The target is an aldolase from the Rhizobium/Agrobacterium group.

Target sequence, whose residues carry no prefix: MYALRERGRALEDKFAYDQSFQFRAEARRNKLMGLWAASLLGVADADGYVQDLVSFTLDDKTLHDIATKLRHDFDAAGIAVTDEQLQAKMHDLLIEVVKEMQTA

Starting antibody Fv, with heavy (H:) and light (L:) chains each numbered sequentially: VH: QVQLVQSGAEVKKPGASVKVSCKASGYLSPNDIINWMRQAPGQGLEWMGWIDPSIGLTTYADKFQGRVTFTLDTSISTAYMELSRLRSDDTAVYYCARAHISEKNPPSLIKIWGQGTLVTVSS VL: DVVMTQSPLSLPVTLGQPASISCRSSQSLVDRKGKNNLHWYLQKPGQSPQLLIYLVSNRASGVPDRFSGSGSGTDFTLKISRVEAEDVGVYYCMQLSYSPYTFGQGTKLEIK

Predicted structure:
């Protein structure tokens, strides 16, 4: 009983840590995507844009990812960013964030 | 250390175009942005726009829209600024500079500058 | 566009004396984190601009402690406690809170 319960707690701690790492990496990537997008859009309050973007992506009832929100904003502003470019940027930033977190 | 080395001085006639190169000596991360500025003789600094080296997207200040083009050759880590339909008031030193987009402080600090390229436009 | 206004535009100073440069923005530079994205650059004669102070008051690496920055919102100040010959050049404030990024007109510091 003790050994099994101790192993179960250890696995739960590793799983929670692994989930925490993934969520933190994606959260950082999304913030960087927001800062990048704010620069393209020329918004006056970049940090406010990022905050709104992050809050938007946490709503699991309507829109599920940052790419959809950014697509809407770019289209509304007439900024020519293709879906392929957007996905490439999201991918490149996530890789860089993961590198930075693993060396910290 | 990333260093930015620009092409040499140029003399152009009105109506011509000029293309200034900016070579990075090291790794440019997906968080890095190349900005372009200029400085007319005896005048202050003026931001012209930036290029995202990872995906080639550009932003131009309205004043230069339609006359300036930023491009990239990733194979040699070199950014280019081309300014067309040159006028005498385009005479300036042109700078490229590296900014780093960060969620930390500061989010978009321009820190590393090229040595500058003098472009003289005269008849 | 955010207009950045520096004062004075010309600043002759006696060696060893203090100097003060003002920078005013046409709108507040405070972000949601309470930071002011206001930075100071020095362009020495014949050189590219170099970063002196970032986020109002933080000295860049290698910048002597005789340089200090202060201010908030729309009003910012760069101070040099004792001017040295190597401090000659043009000082620019720059805002990064709003696109397009804008510079002050510059303050030319000279030794009398």
């Amino acid at each position: 009983m003790y050994a099994l319960r101790e192993r179960g707690r250890a696995l739960e701690d590793k799983f929670a840590y692994d989930q925490s790492f993934q969520f933190r990496a994606e959260a950082r990537r999304n913030k960087l995507m927001g800062l990048w997008a704010a620069s393209l859009l020329g918004v006056a309050d970049a940090d406010g844009y990022v905050q709104d973007l992050v809050s938007f992506t946490l709503d699991d009832k309507t829109l599920h990812d940052i790419a959809t929100k950014l697509r809407h904003d770019f289209d509304a502003a007439g900024i020519a960013v293709t879906d392929e470019q957007l996905q490439a940027k999201m991918h490149d930033l996530l890789i860089e964030v993961v590198k930075e977190m693993q060396t910290a | 250390q990333v260093q930015l080395v620009q092409s040499g001085a140029e003399v152009k006639k009105p109506g011509a175009s000029v293309k200034v190169s900016c070579k990075a000596s090291g790794y440019l991360s997906p968080n890095d942005i190349i900005n372009w500025m200029r400085q007319a003789p005896g005048q202050g600094l003026e931001w012209m726009g930036w290029i995202d080296p990872s995906i080639g997207l550009t932003t131009y200040a309205d004043k230069f829209q339609g006359r300036v083009t930023f491009t990239l050759d990733t194979s040699i880590s070199t950014a280019y600024m081309e300014l067309s339909r040159l006028r005498s008031d385009d005479t300036a030193v042109y700078y490229c500079a590296r900014a780093h987009i960060s969620e930390k402080n500061p989010p978009s600090l321009i820190k590393i500058w090229g040595q500058g390229t003098l472009v003289t436009v005269s008849s | 566009d955010v207009v950045m206004t520096q004062s004075p535009l010309s600043l002759p100073v006696t060696l060893g004396q203090p100097a003060s440069i003002s920078c005013r923005s046409s709108q507040s530079l405070v972000d949601r984190k309470g930071k002011n994205n206001l930075h100071w650059y020095l362009q020495k004669p014949g050189q590219s601009p170099q970063l002196l102070i970032y986020l109002v008051s933080n000295r860049a690496s290698g910048v002597p402690d005789r340089f200090s920055g202060s201010g908030s919102g729309t009003d910012f100040t760069l101070k040099i406690s004792r001017v040295e010959a190597e401090d000659v050049g043009v000082y620019y404030c720059m805002q990064l809170s709003y696109s397009p990024y804008t510079f002050g007109q510059g303050t030319k510091l000279e030794i009398k």

All structures and binding effects described here are predicted by computer, not measured in a laboratory.

## Mutant 1: H:E103W

Against the starting design, the H:E103W mutant loses on predicted affinity. H:E103, in CDR-H3, forms a salt bridge with the target's R28 and rests against K31, so its negative charge faces two positive side chains. Tryptophan is bulky and neutral, and the model cannot place it reliably. The lost charge pairing is the likely cost.

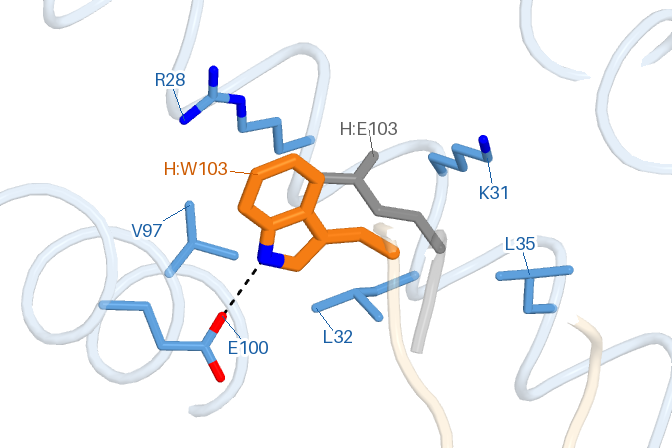
H:E103W near target residues R28, K31, L32 and L35, with the old side chain in gray, the new one in orange and the target's residues in blue. Throughout, dashed lines are the polar contacts of just the one model drawn; some don't hold up in repeat predictions, and the text doesn't count them.

## Mutant 2: H:E103F and L:S99L

With H:E103F and L:S99L, computed binding comes out weaker than for the starting design. Phenylalanine also gives up the charge that pairs with R28, while leucine replaces a CDR-L3 serine that only grazes G42. Neither new side chain has a dependable position. The two effects cannot be separated, though the result fits a preference for an acid at H:103.

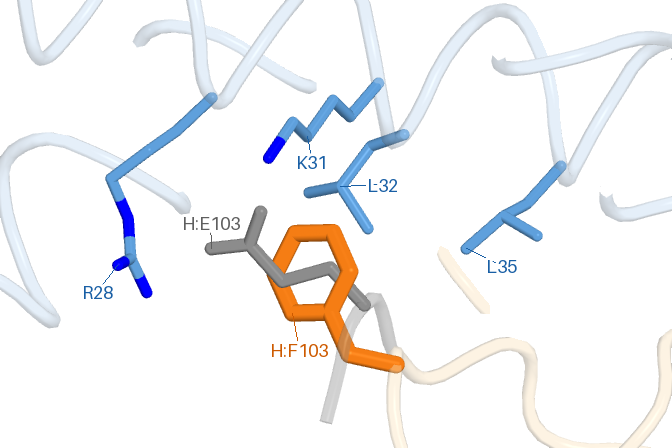
H:E103F beside target residues R28, K31, L32 and L35.

## Mutant 3: H:D52M

I'd call H:D52M a loser for predicted binding, and by a wide margin. H:D52, in CDR-H2, does two jobs: it hydrogen-bonds to W36 and forms a salt bridge with K89. Methionine is longer, uncharged and a poor hydrogen-bond partner, and its modelled position is uncertain. So large a loss from one swap suggests that the aspartate anchors the interface.

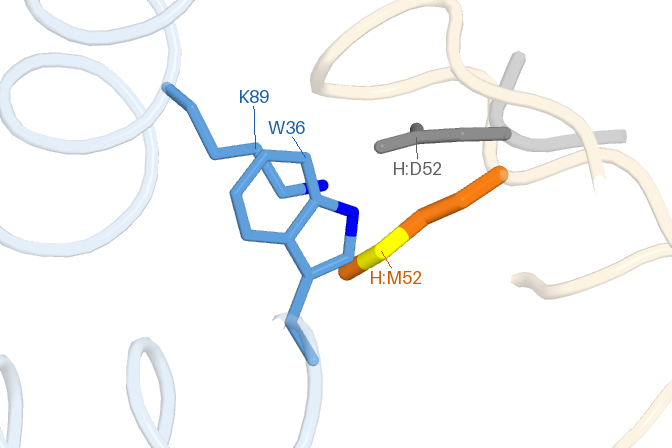
H:D52M with the target's W36 and K89.

## Mutant 4: H:I55V and H:I101V

If the binder carries H:I55V and H:I101V, it is expected to bind much less strongly. H:I55 in CDR-H2 lies against W36 and K89, and H:I101 in CDR-H3 against L35 and W36. Valine is just one carbon smaller, but here two neighbors of W36 shrink together. Looser hydrophobic packing is a plausible cause, although there is no trustworthy new structure and either swap could dominate.

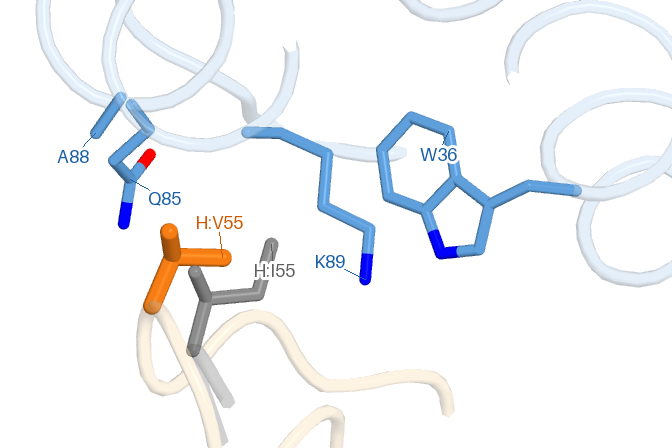
H:I55V among target residues W36, Q85, A88 and K89.

## Mutant 5: H:E103F and L:D31N

Per the model, H:E103F with L:D31N probably impairs recognition of the target severely. The salt bridge to R28 is again forfeited. L:D31, in CDR-L1, sits near the like-charged D47, so a neutral asparagine might seem helpful, yet this pair fares worse than H:E103F did with L:S99L. Neither new residue is placed with confidence, and the old contacts do not explain the extra loss.

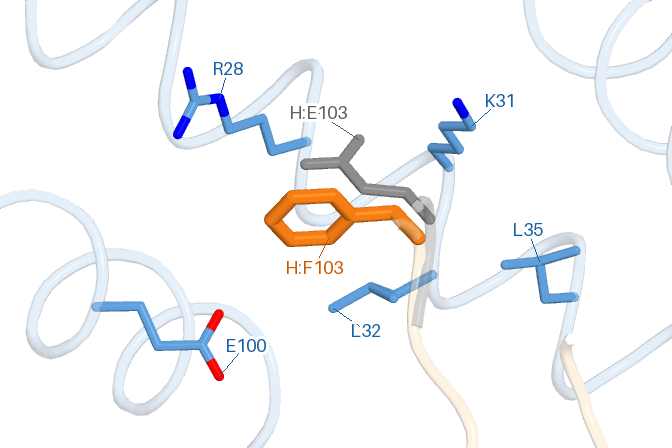
H:E103F with target residues R28, K31, L35 and E100.

## Mutant 6: H:P30G and L:R32I

Against the starting design, the mutant with H:P30G and L:R32I loses heavily on modelled affinity. H:P30, in CDR-H1, touches D92 and E96 while its backbone hydrogen-bonds to K89. L:R32, in CDR-L1, makes a salt bridge with D45 and leans on G48. Glycine trades a rigid ring for flexibility, and isoleucine removes a positive charge. Either could be responsible, and the new arrangement is unresolved.

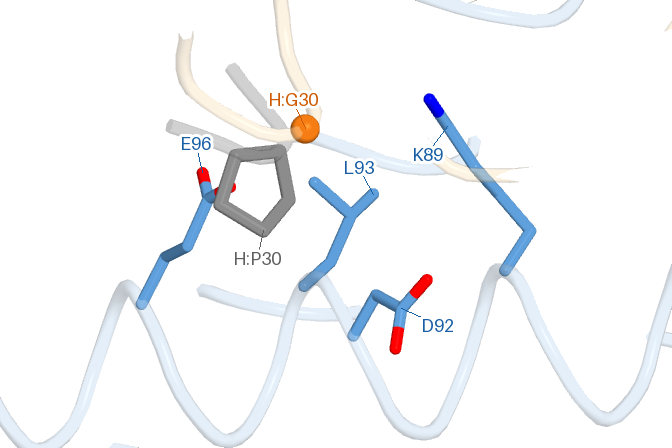
H:P30G next to target residues K89, D92, L93 and E96.

## Mutant 7: L:Y98F

With L:Y98F, predicted binding comes out about equal to that of the starting design. This CDR-L3 tyrosine rests on A44, whereas phenylalanine, the same ring without the hydroxyl, holds no lasting contact. Elsewhere, H:I55 picks up A88. The hydroxyl seems to matter little, and the starting design remains the best design so far.

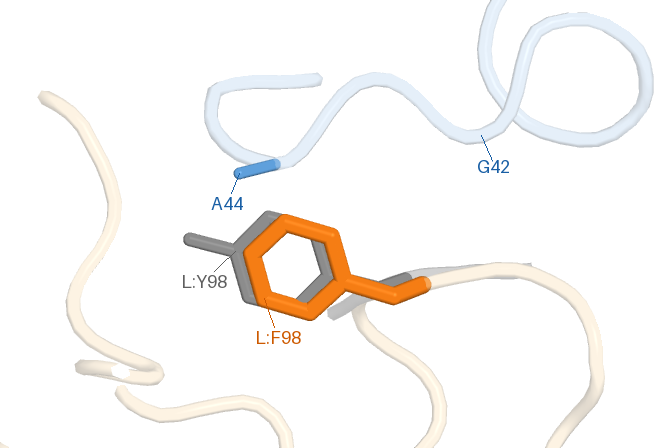
L:Y98F near the target's G42 and A44.

## Mutant 8: H:I33F and H:P107Y

I'd call the pairing of H:I33F and H:P107Y a winner for predicted binding. In CDR-H1, H:I33 has no consistent contact with the target, but phenylalanine reaches W36, S39 and L40. In CDR-H3, H:P107 lies on L35, while its tyrosine replacement lies on A46 and H:P106 takes over L35. H:W50 loses its contact with L40, and H:E103 its contact with K31.

The larger aromatic rings probably cover enough nonpolar surface to outweigh those losses, though neither swap can be credited alone. Both are carried forward in the new best design so far.

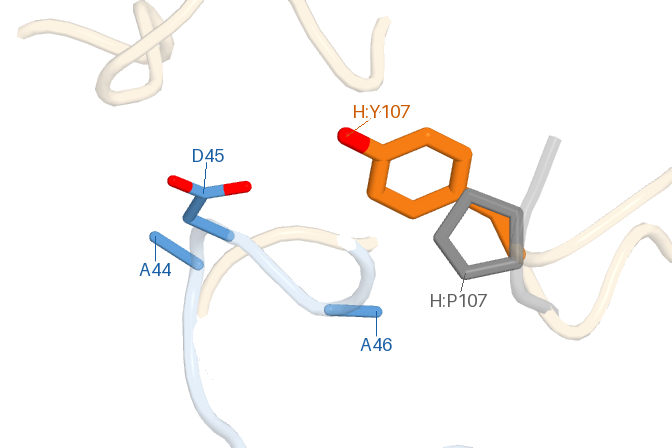
H:P107Y alongside target residues A44, D45 and A46.

## Mutant 9: H:D52F and L:R32S

If this design takes on H:D52F and L:R32S, it is predicted to bind far less strongly. Phenylalanine cannot reproduce the polar bonds from H:D52 to W36 and K89. L:R32 now bridges to both D45 and the target's own D52, makes a backbone hydrogen bond to D45 and touches G48. A short, neutral serine cannot form those salt bridges. No reliable pose emerges, plausibly because charge pairs vanish from both chains.

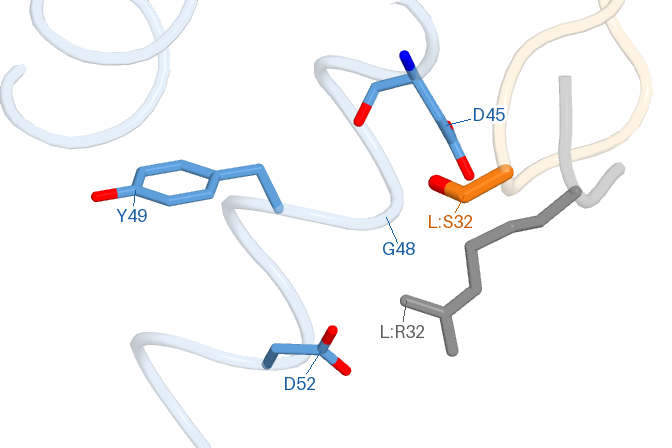
L:R32S with target residues D45, G48, Y49 and D52.

## Mutant 10: H:P106L

Per the model, H:P106L probably impairs recognition of the target relative to the best design so far. This CDR-H3 proline contacts L35 and D47, and leucine keeps only L35. The backbone hydrogen bond from L:R32 to D45 also disappears. Proline restricts the backbone, so it may hold the loop in a shape that leucine does not maintain.

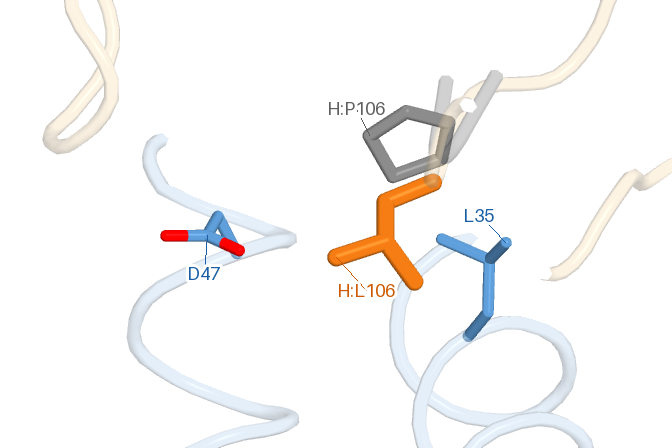
H:P106L beside the target's L35 and D47.

## Mutant 11: L:S97H and L:Y101A

Against the best design so far, the mutant with L:S97H and L:Y101A ties on computed affinity. Both positions are in CDR-L3. L:S97 merely brushes G42, V43 and A44, whereas histidine presses against A44 and hydrogen-bonds to its backbone. Alanine drops the faint contact between L:Y101 and S39. Meanwhile, the target's D45 is relieved of a like-charge encounter with L:D31 but loses its hydrogen bond with the L:R32 backbone. Gains and losses appear to cancel, and neither swap is kept.

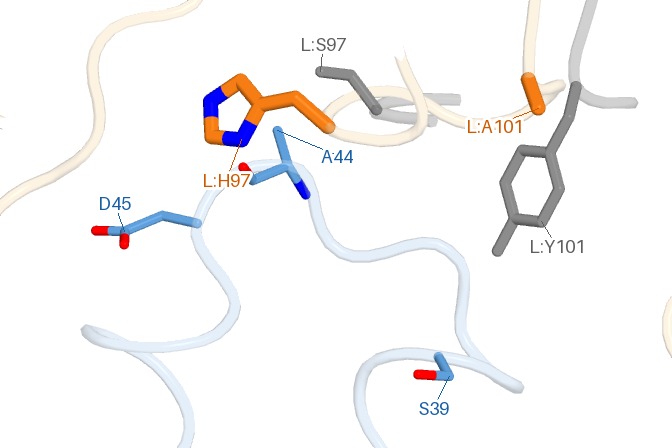
L:S97H and L:Y101A with target residues S39, A44 and D45.

## Mutant 12: H:I101Y

With H:I101Y, modelled binding comes out stronger than for the best design so far. Tyrosine meets the same partners as isoleucine, L35 and W36, and H:W50 regains its contact with L40. A broad aromatic ring probably covers this hydrophobic stretch of helix more fully than a branched chain does. As the only swap, H:I101Y earns the credit, and it is carried forward.

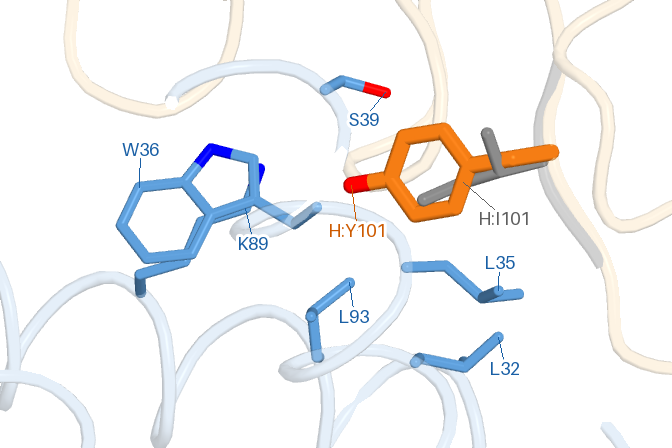
H:I101Y amid target residues L32, L35, W36, S39 and K89.

## Mutant 13: H:D52G

I'd call H:D52G a heavy loser for predicted binding next to the best design so far. Glycine has no side chain to bond with W36 or K89, and the model settles on no convincing pose. Methionine and phenylalanine might have been too large here, but glycine cannot be. The simplest reading of all three is that the carboxylate itself matters.

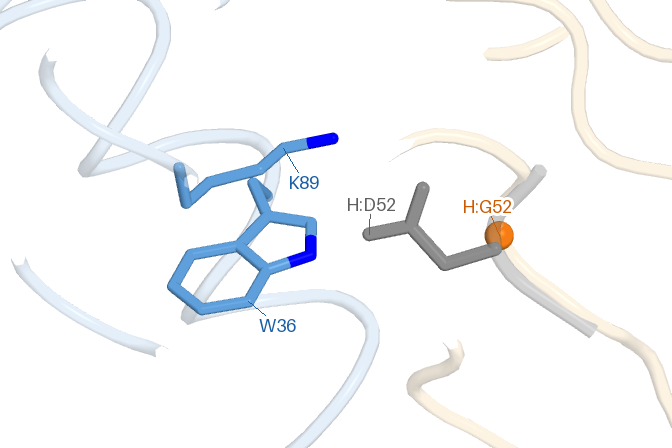
H:D52G near the target's W36 and K89.

## Mutant 14: H:S29T

If the best design so far receives H:S29T, it is expected to bind about as strongly. The CDR-H1 serine skims E96, and threonine, with an added methyl group, makes fuller contact. However, H:Y27 loses its hydrogen bond to the same glutamate. That looks like an even trade, and the serine stays.

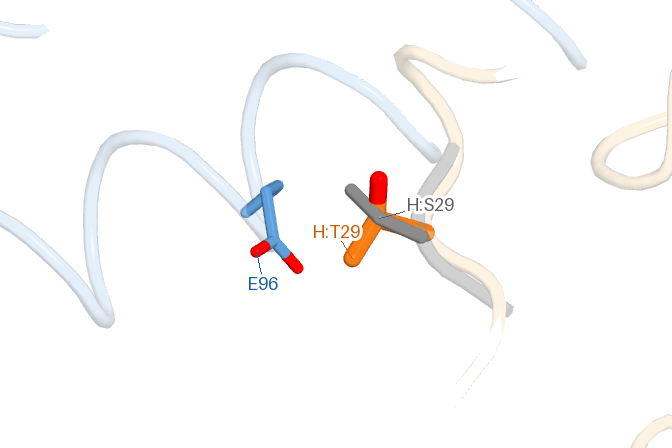
H:S29T next to the target's E96.

## Mutant 15: H:S54M and L:S99D

Per the model, H:S54M with L:S99D probably impairs recognition of the target greatly. H:S54, in CDR-H2, hydrogen-bonds to K89, and methionine puts a long nonpolar chain in place of its hydroxyl. L:S99 has no stable contact to lose, though aspartate adds a charge. The missing hydroxyl is a reasonable suspect, but the swaps are not tested apart and their new positions are uncertain.

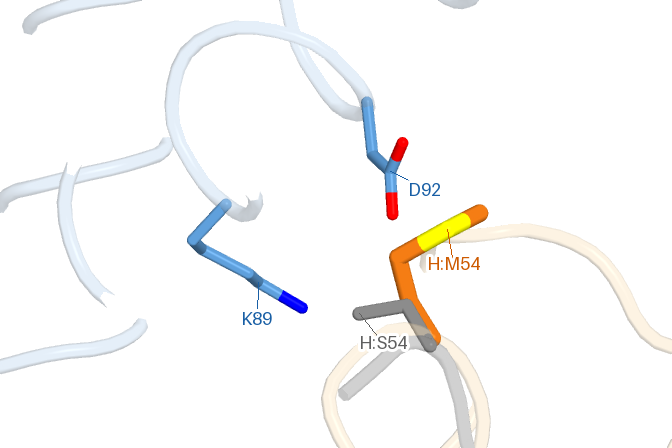
H:S54M with the target's K89 and D92.

## Mutant 16: H:P106F

Against the best design so far, the H:P106F mutant loses on predicted affinity. Proline here touches L35, while phenylalanine touches both L35 and V50, so the contacts alone do not explain the loss. Leucine also fell short at this position, which suggests that proline's compact shape or stiff backbone is worth more than added hydrophobic surface.

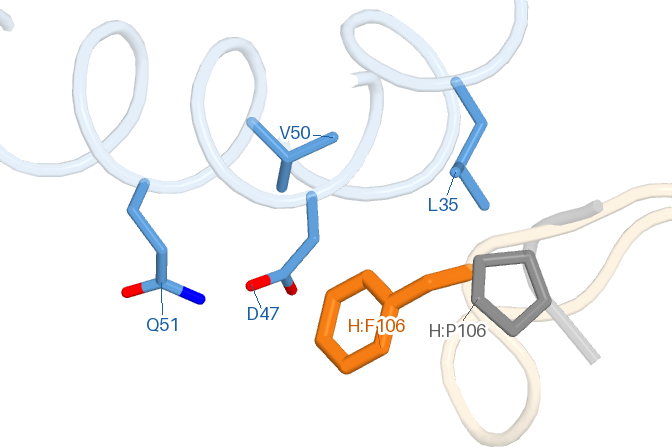
H:P106F among target residues L35, D47, V50 and Q51.

## Mutant 17: H:S54Y and L:R32Y

With H:S54Y and L:R32Y, computed binding comes out far weaker than for the best design so far. Tyrosine has a hydroxyl, but probably carries it too far out to copy the bond from H:S54 to K89. At L:32, it cannot replace arginine's salt bridges to the target's D45 and D52. Neither ring is reliably positioned, and either swap may contribute.

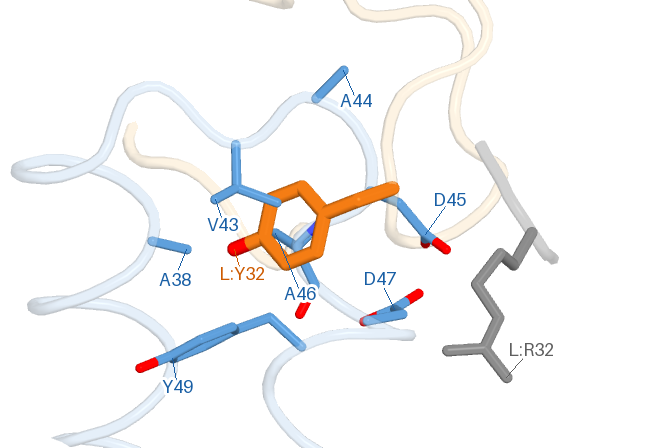
L:R32Y near target residues V43, A44, D45, D47 and Y49.

## Mutant 18: L:D31E and L:K33Y

I'd call L:D31E with L:K33Y a winner for predicted binding over the best design so far. Both lie in CDR-L1. L:D31 sits close to the like-charged D45, whereas the longer glutamate settles against V43 and A44. L:K33 touches D47, whereas tyrosine spreads across V43, D45, G48, Y49 and the target's D52, to which it also hydrogen-bonds. Eased repulsion and broader packing could both help, and their shares are unknown. Both swaps are kept.

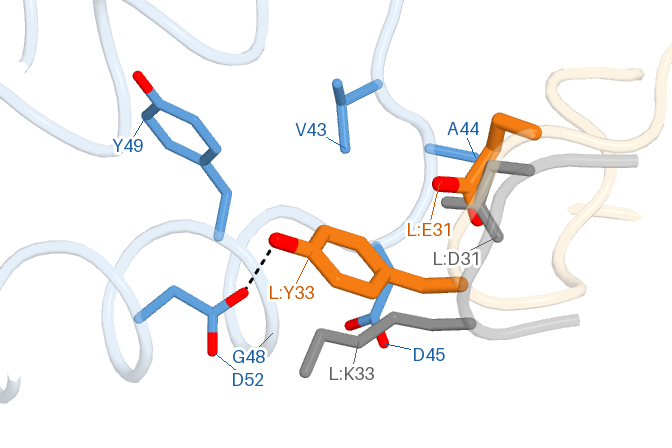
L:D31E and L:K33Y with target residues V43, A44, D45, G48, Y49 and D52.

## The resulting design

The best design overall carries H:I33F, H:I101Y, H:P107Y, L:D31E and L:K33Y. It is predicted to bind far better than the starting design, and its interface is modelled with confidence.

Its sequence: VH: QVQLVQSGAEVKKPGASVKVSCKASGYLSPNDFINWMRQAPGQGLEWMGWIDPSIGLTTYADKFQGRVTFTLDTSISTAYMELSRLRSDDTAVYYCARAHYSEKNPYSLIKIWGQGTLVTVSS VL: DVVMTQSPLSLPVTLGQPASISCRSSQSLVERYGKNNLHWYLQKPGQSPQLLIYLVSNRASGVPDRFSGSGSGTDFTLKISRVEAEDVGVYYCMQLSYSPYTFGQGTKLEIK

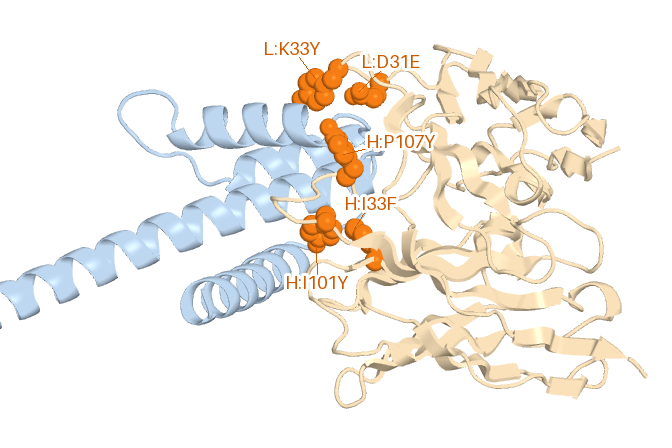
The whole final complex, with the target in pale blue, the binder in pale orange and the side chains that differ from the start as orange spheres.

## What this target wants

The predictions favor aromatic side chains over the target's helical patch of L35, W36, S39 and L40, supplied by H:F33, H:W50 and H:Y101. Beside them, they favor a short acid at H:52 to engage W36 and K89. In the final model, K89 also hydrogen-bonds to H:Y101 and the H:P30 backbone, and is flanked by hydrophobic H:I55 and small, polar H:S54, whose hydrogen bond now goes to D92. Further out, H:Y27 bonds to E96, an acid at H:103 pairs with R28 and K31, and a proline at H:106 rests on L35.

Along the target's stretch from G42 to D52, the favored design combines packing with hydrogen bonds, using tyrosines at L:33 and H:107, glutamate at L:31 and a bond from L:N37 to the G42 backbone.

The predictions argue most directly against removing the acids at H:52 and H:103 or putting a large hydrophobic residue at H:106. Shrinking H:55 and H:101 together is also disfavored. Replacing H:P30, H:S54 or L:R32 looks risky, but that evidence comes only from paired swaps, and L:R32 is no longer among the contacts in the final model.